Shaping a helical minibinder against a Methanosarcinales mobile element protein

The target was a mobile element protein from Methanosarcinales, or possibly a single domain of it. The binding site was a mostly helical surface, with hydrophobic side chains interspersed among charged ones.

Target sequence: MLNLIEYMESQIKEVETRILAAWETLKDKHYLQTIPRISDLMAAMIWAELGDVENFQHPDQIVAFAGYDPKVKKSGNKEVISGPNKRGSRLLRWVLGRAVVQAKMHNPVIKQYFMKKISEGKHYNTALCAAAKKMIRIIWSVEKNKKPFQVPT

The starting binder had 72 residues and met the target with two helices.

Starting sequence: KKKKKKKKKKKAIKDVKELLNEIVDDVNAVLENIEENGGDSDKAKKIKSKLEDYLFQIYLKLKIELRLLAFI

In silico complex, binder last:
């Protein structure tokens, strides 16, 4: 029992090391890792799941892929959501959730946006979701434009 | 020469899949043993939760490695 837990911890660290080694061969062509509170490991995981951002025409498609889009409603059969059987990337949702928790405190753009939502009276989890969607738009922007993240002045 | 590089990459992918299967089998065996024997329900719940969390992490990170290997 205890030996299995220690073994799994060791394997997680080794896999992370191999992920980072693979990412070193790719990261020169990417800009995700320039976003504050997106580590090289997070960047590798996000990119491995998204692939080339040119595969998406609009960042709302990435928002939907990560599972942040609204739930399909059956009331009246007039609901706006197309693609009700979306199998979003649980991996992408997991990575973004962890990144947003840190970014709402330490990323100047995300912190300001999160605090704005709180000041508008939004509940904590609603503000987190909004911040995650904002982070997705930043991710799309830096990769699409091939430019490092820059703090707005 | 390209044949050797492709063979090395194919072996690396195979090794990752084998490791994942071994870990999944070991975790499932332990989880089944916990469920069959009952045990202290509070301790059993904590151990089960930790194993499930680590299994989730290793599964996702191995999938990432496989995807990166496919792109390289």

The binder's first helix lay against the target's opening stretch, from Met1 to Gln11. Its second ran from the target's Met1 past Ile12 and Val15 toward Met45, Trp47, Leu91 and Trp94. All structures and outcomes described here were computed, and none was measured in an experiment. Each candidate was made by mutating the best design so far and was then compared with it.

1. The first candidate put glutamate in place of Leu19, tyrosine in place of Leu55 and leucine in place of Ile64. The predicted effect was strongly negative, and the mutations were dropped. Originally, Leu19 had rested on the target's Gln11, Leu55 had grazed its Met8, and Ile64 had nestled among its Ile19, Met45, Ala48 and Leu91. The mutant could not be placed reliably on the target, so there were no new contacts to explain the setback.

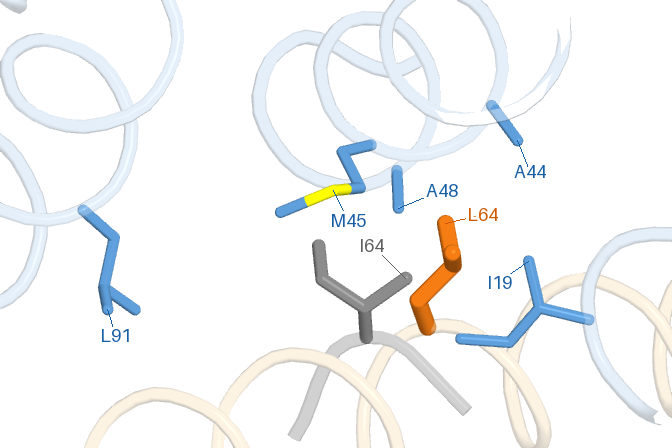
Leucine in place of Ile64 near the target's Ile19, Met45, Ala48 and Leu91, with the old side chain gray, the new one orange and target residues blue. Here and below, any dashes link polar atoms that lie close in one sampled model; the text follows the consensus of the predictions, so the two can differ.

2. With lysine in place of Tyr54 and arginine in place of Phe56, both on the second helix, the predicted effect was positive. Tyr54 had covered the target's Ile5, Met8 and Ile12 and hydrogen-bonded to Glu9. Lysine kept the Met8 contact and made a salt bridge with Glu9, plausibly a better match for that acidic side chain. Arg56 had no lasting contact where phenylalanine had touched the target's Arg90 and Trp94. Both mutations were carried forward.

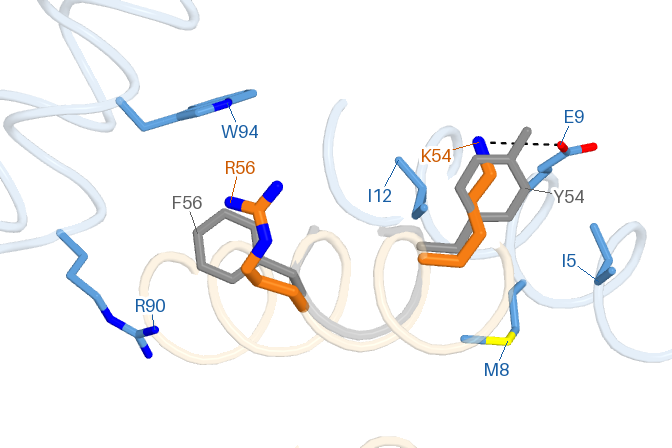
Lysine in place of Tyr54 and arginine in place of Phe56, with the target's Met8, Glu9, Arg90 and Trp94.

3. Next came phenylalanine in place of Leu60 and alanine in place of Ile64, with a positive predicted effect. Leu60 had reached only the target's Leu91, whereas the aromatic ring also met Arg90 and Trp94. One helical turn along, alanine retained just Met45 from isoleucine's broad patch. The binder's Arg56 and Gln57 also picked up the target's Trp94. Shifting bulk from position 64 to 60 may have seated the helix better, though neither change was tested alone. Both were kept.

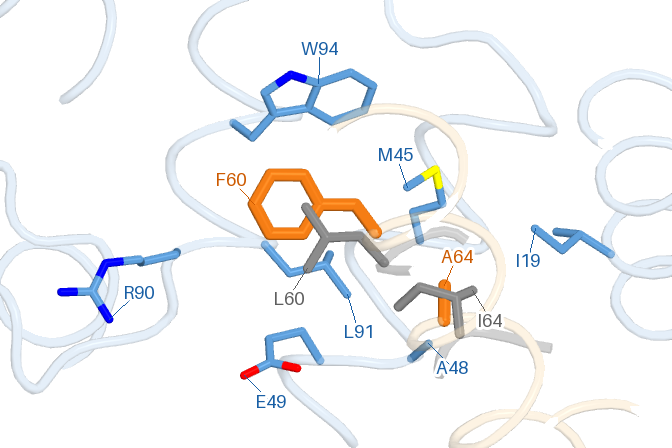
Alanine in place of Ile64 and phenylalanine in place of Leu60, with the target's Met45, Arg90, Leu91 and Trp94.

4. Arginine in place of Ile34 and leucine in place of Ala64 had a large negative predicted effect and were discarded. Ile34 had touched the target's Met1 and Ala64 its Met45, but the mutant had no dependable binding arrangement. Leucine at 64 had now appeared in both such cases. Since the equally large isoleucine had been accommodated, shape might have mattered there, although a charge at hydrophobic position 34 could also have been responsible.

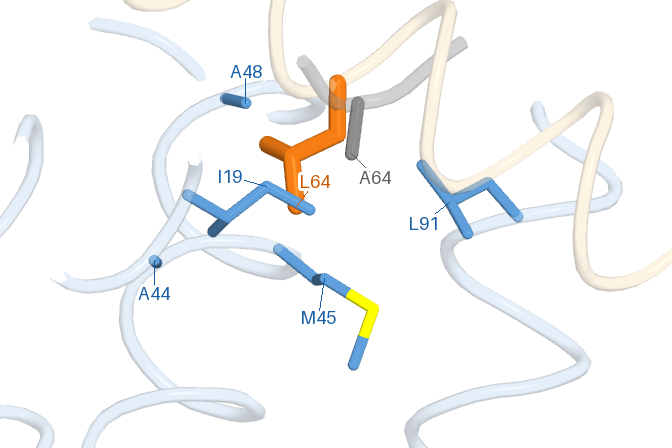
Leucine in place of Ala64, with the target's Ile19, Met45, Ala48 and Leu91.

5. This candidate carried arginine in place of Lys8, tyrosine in place of Arg67 and arginine in place of Phe71. The predicted effect was positive, and it became the best design so far. Binder position 8 stayed off the interface. Tyr67 gave up a salt bridge with the target's Glu49 but kept packing against that residue and Ala48, and added Leu91. Phe71 had simply leaned on the target's Trp47, while Arg71 also reached Ala48 and Gly51 and hydrogen-bonded to the backbone of Ala48 and Glu49. Backbone carbonyls near a helix end are good partners for arginine, which may have contributed.

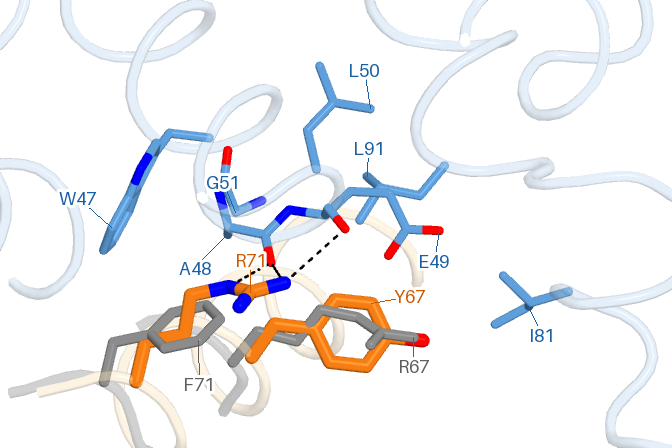
Arginine in place of Phe71 and tyrosine in place of Arg67, with the target's Trp47, Ala48, Glu49, Gly51 and Leu91.

6. Methionine in place of Asp26, leucine in place of Ile47, phenylalanine in place of Leu55 and leucine in place of Lys61 together had a positive predicted effect. Met26 lay against the target's Leu4 and Tyr7, where aspartate had only brushed Leu4. Position 47 still met the target's Met1, and position 55 still skimmed its Met8. Leu61 surrendered lysine's salt bridge with the target's Glu16 but extended the packing from Val15, Glu16 and Met45 to Ile12, Ile19 and Leu41. Exchanging charges for nonpolar side chains at these hydrophobic patches was a likely source of the gain. The whole set was carried forward.

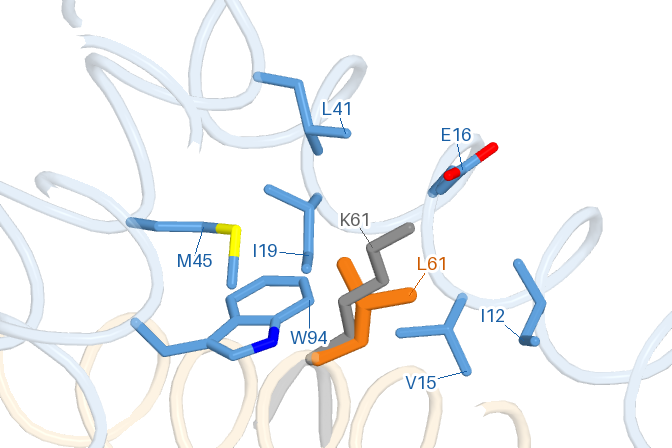
Leucine in place of Lys61, with the target's Ile12, Val15, Glu16, Ile19, Leu41 and Met45.

7. For methionine in place of Leu19, asparagine in place of Lys54, leucine in place of Ile58 and valine in place of Arg71, the predicted effect was sharply negative. Met19 preserved the contact with the target's Gln11. However, Asn54 lost the salt bridge to its Glu9, Leu58 lost its Val15, and Val71 touched only its Trp47, with no backbone hydrogen bonds. The binder's Lys50 paired with Glu9 instead, apparently without making up for those losses. The candidate was set aside.

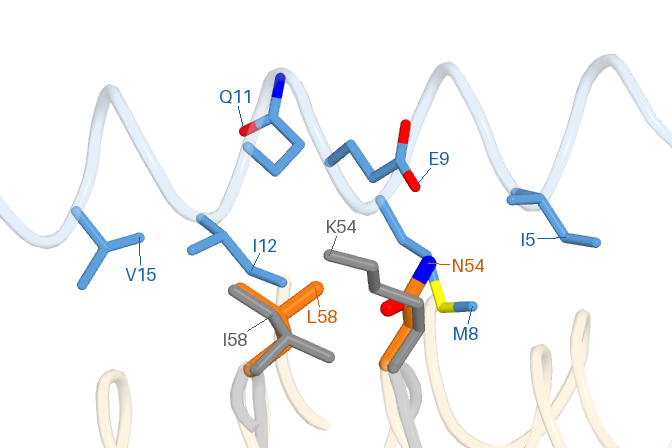
Leucine in place of Ile58 and asparagine in place of Lys54, with the target's Met8, Glu9, Ile12 and Val15.

8. Alanine in place of Glu32 and leucine in place of Asp42 had a neutral predicted effect. Neither position engaged the target consistently before or after, which probably explained why removing these charges mattered so little. Neither mutation was kept.

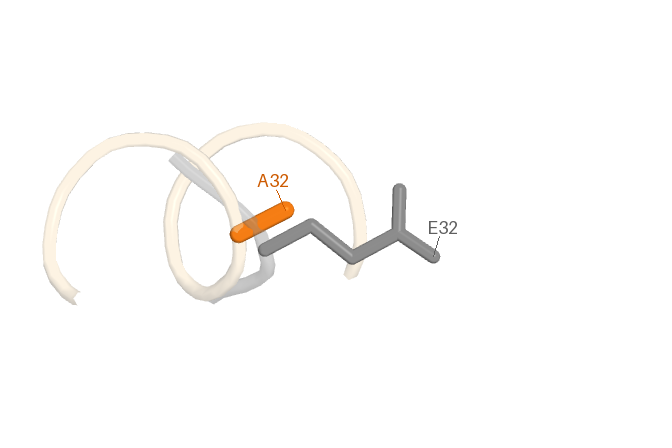
Alanine in place of Glu32, with no target residue near enough to be drawn.

9. The predicted effect of arginine in place of Asp15, threonine in place of Ile23 and histidine in place of Gln57 was negative. Binder position 15 remained out of contact, and His57 met the target's Ile12 and Trp94 as glutamine had. Ile23 had packed against the target's Tyr7 and Met8, but the smaller, more polar threonine only grazed Met8. The binder's Leu19 and Ile58 also lost contacts, suggesting a looser fit along the target's first helix. The best design so far stood.

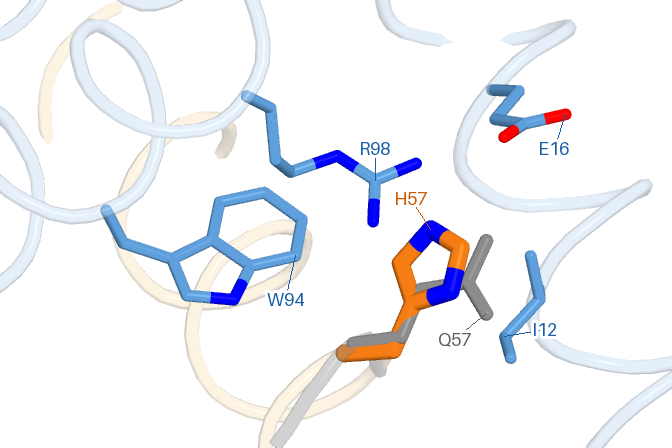
Histidine in place of Gln57, with the target's Ile12, Glu16, Trp94 and Arg98.

10. Arginine in place of Lys50, paired with histidine in place of Gln57, gave a neutral predicted effect and was not adopted. Position 50 still lay on the target's Ile5, and position 57 on its Ile12 and Trp94. The binder's Lys54 gained a contact with Ile12, to no evident benefit.

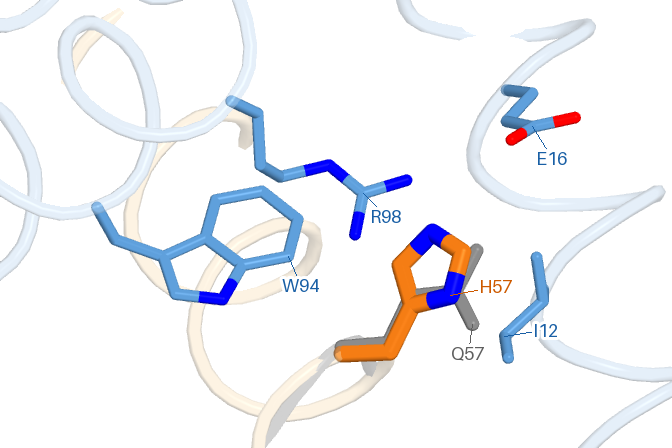
Histidine in place of Gln57, shown beside the target's Ile12 and Trp94.

11. When histidine in place of Gln57 was combined with leucine in place of Ile72, the predicted effect was again neutral. His57 had the same partners as glutamine, and leucine at the binder's tip touched the target's Leu26 just as isoleucine had. The swaps appeared equivalent and were left out.

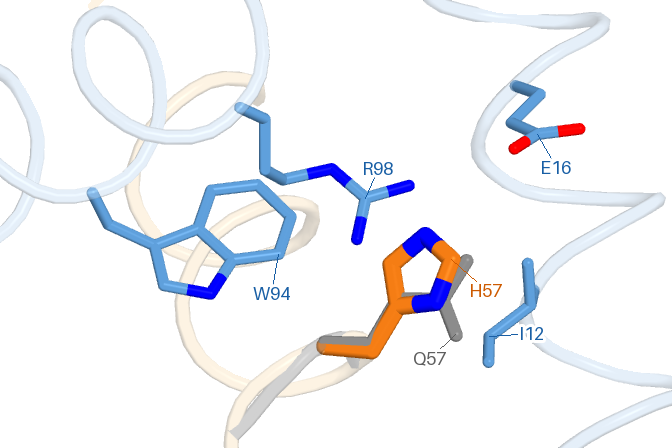
Histidine in place of Gln57 amid the target's Ile12, Glu16 and Trp94.

12. Alanine in place of Leu19, glutamate in place of Gln57, glutamine in place of Leu61 and phenylalanine in place of Tyr67 produced a strongly negative predicted effect. Ala19 no longer reached the target's Gln11, and Glu57 brought a negative charge close to its Glu16. Gln61 hydrogen-bonded to Glu16 but let go of the target's Ile12, Ile19 and Leu41. Phe67 kept tyrosine's contacts. As with lysine earlier, a polar bond at position 61 seemed a poor substitute for hydrophobic packing, though the accompanying mutations blurred that reading. None was retained.

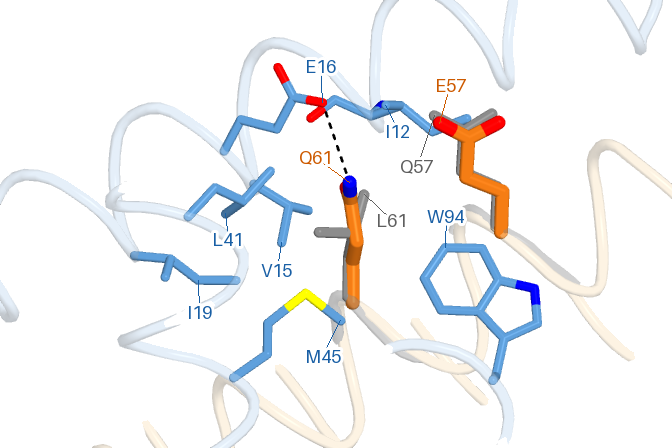
Glutamine in place of Leu61 and glutamate in place of Gln57, with the target's Ile12, Glu16, Ile19, Leu41 and Trp94.

13. With arginine in place of Asp15 and arginine in place of Lys50, the predicted effect was neutral, so neither was kept. Arg15 made no sustained contact, and Arg50 preserved the packing on the target's Ile5. As Arg15 and His57 had now each been tolerated, Thr23 became the likeliest cause of candidate 9's decline.

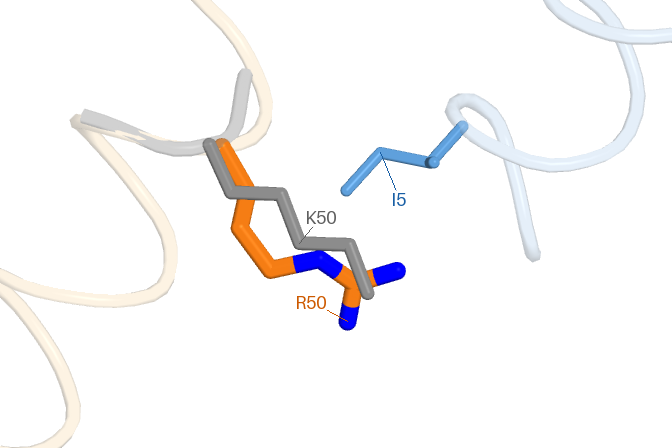
Arginine in place of Lys50, with the target's Ile5.

14. Glutamate in place of Gln57 and glutamate in place of Ile72 also had a neutral predicted effect. Glu57 held on to the target's Ile12 and Trp94 despite the like charge of Glu16 nearby, while Glu72 lost the target's Leu26. The binder's terminal contact thus looked dispensable, and Glu57 alone seemed unlikely to explain candidate 12. The best design so far was unchanged.

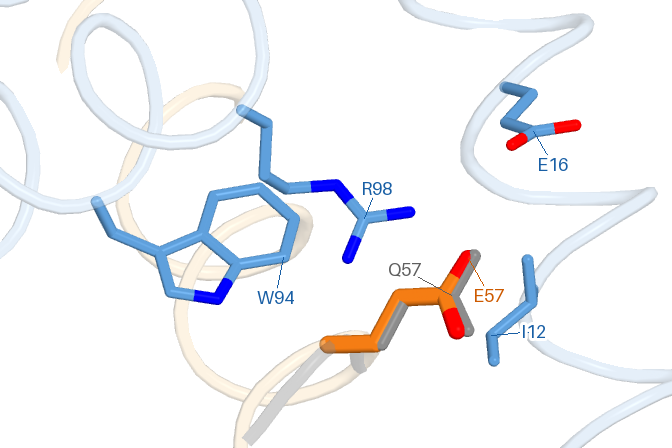
Glutamate in place of Gln57, with the target's Ile12, Glu16 and Trp94.

15. Another candidate combined threonine in place of Val30, phenylalanine in place of Leu51, tyrosine in place of Ile58 and isoleucine in place of Tyr67. Its predicted effect was heavily negative, and it was dropped. Thr30 lost the target's Met1, and Ile67 lost its Glu49 and Leu91. Phe51 added the target's Met1 and Ile5, and Tyr58 kept isoleucine's partners, yet the binder's Leu19, Ile23 and Met26 all shed contacts. The bulky rings may have pushed the binder's first helix away.

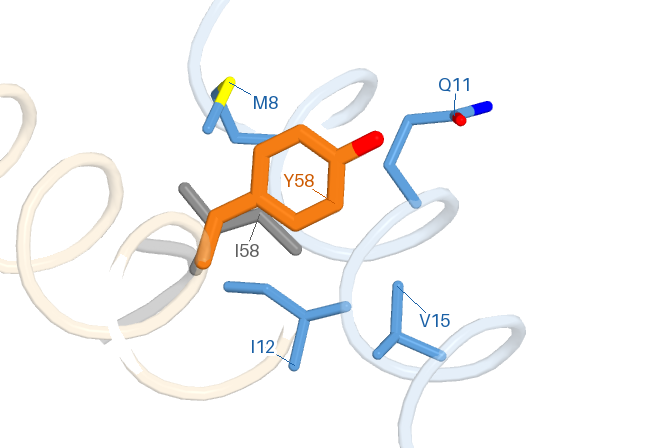
Tyrosine in place of Ile58, with the target's Met8, Gln11, Ile12 and Val15.

16. Threonine in place of Leu19, arginine in place of Lys50 and histidine in place of Gln57 were neutral in predicted effect and were not carried forward. Thr19 only brushed the target's Tyr7 and Gln11, where leucine had packed against Gln11. Positions 50 and 57 kept their partners.

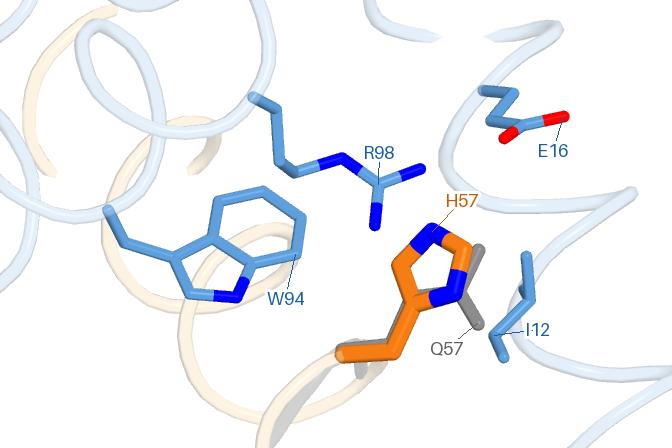
Histidine in place of Gln57, near the target's Ile12, Trp94 and Arg98.

17. For threonine in place of Leu19 with histidine in place of Gln57, the predicted effect was likewise neutral. His57 stayed on the target's Ile12 and Trp94, and Thr19 again made only glancing contact with its Tyr7 and Gln11. Close packing at binder position 19 therefore appeared unnecessary. These mutations were also left behind.

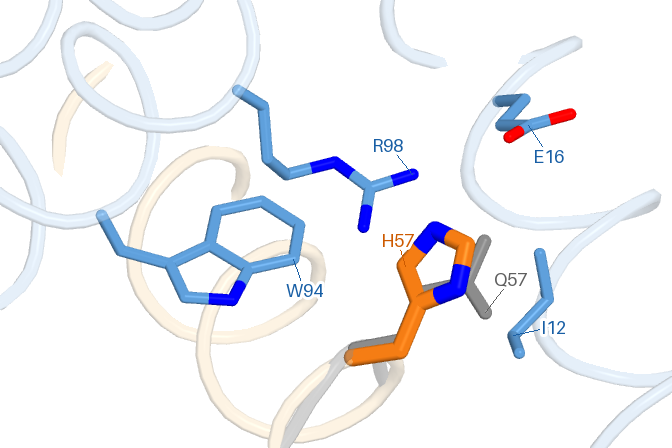
Histidine in place of Gln57, with the target's Ile12, Glu16 and Trp94 alongside.

The best design overall was candidate 6, which included the mutations from candidates 2, 3 and 5. Against the starting binder, the combined predicted effect was strongly positive, and the interface was modelled with confidence.

Final sequence: KKKKKKKRKKKAIKDVKELLNEIVDMVNAVLENIEENGGDSDKAKKLKSKLEDKFRQIYFLLKAELYLLARI

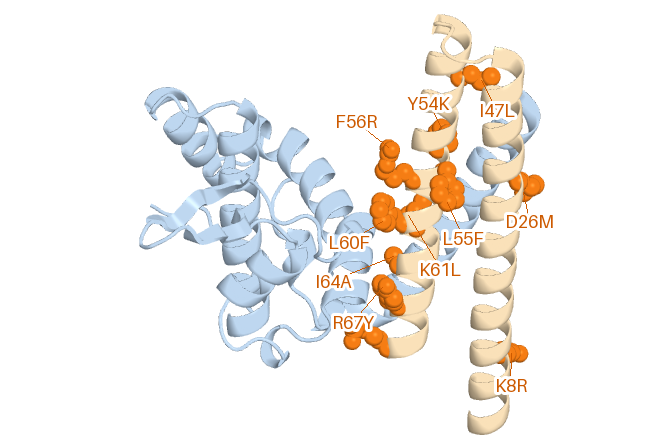
The whole final complex, with the target pale blue, the binder pale orange and side chains that differ from the start shown as orange spheres.

The predictions favored a hydrophobic binder face with well-placed positive charges, although mutations came in groups and individual roles remained inferences. At the center, they favored Ile58 and Leu61 against the target's Ile12, Val15 and neighbors, Phe60 against its Leu91 and Trp94, a small Ala64, and an aromatic ring at 67. On the binder's first helix, nonpolar Ile23, Met26, Val30 and Ile34 covered the target's stretch from Met1 to Met8. The favored polar links were Lys54 to the target's Glu9 and Arg71 to its backbone at Trp47 through Glu49. The binder's Glu65 also paired with the target's Arg18, but was never varied.

Binder positions 15, 19, 32, 42, 50, 57 and 72 tolerated at least some substitutions. The predictions argued against combinations that put leucine at 64, polar side chains at 23, 30, 34 or 61, bulky rings at 51 and 58, or short uncharged residues at 54 and 71.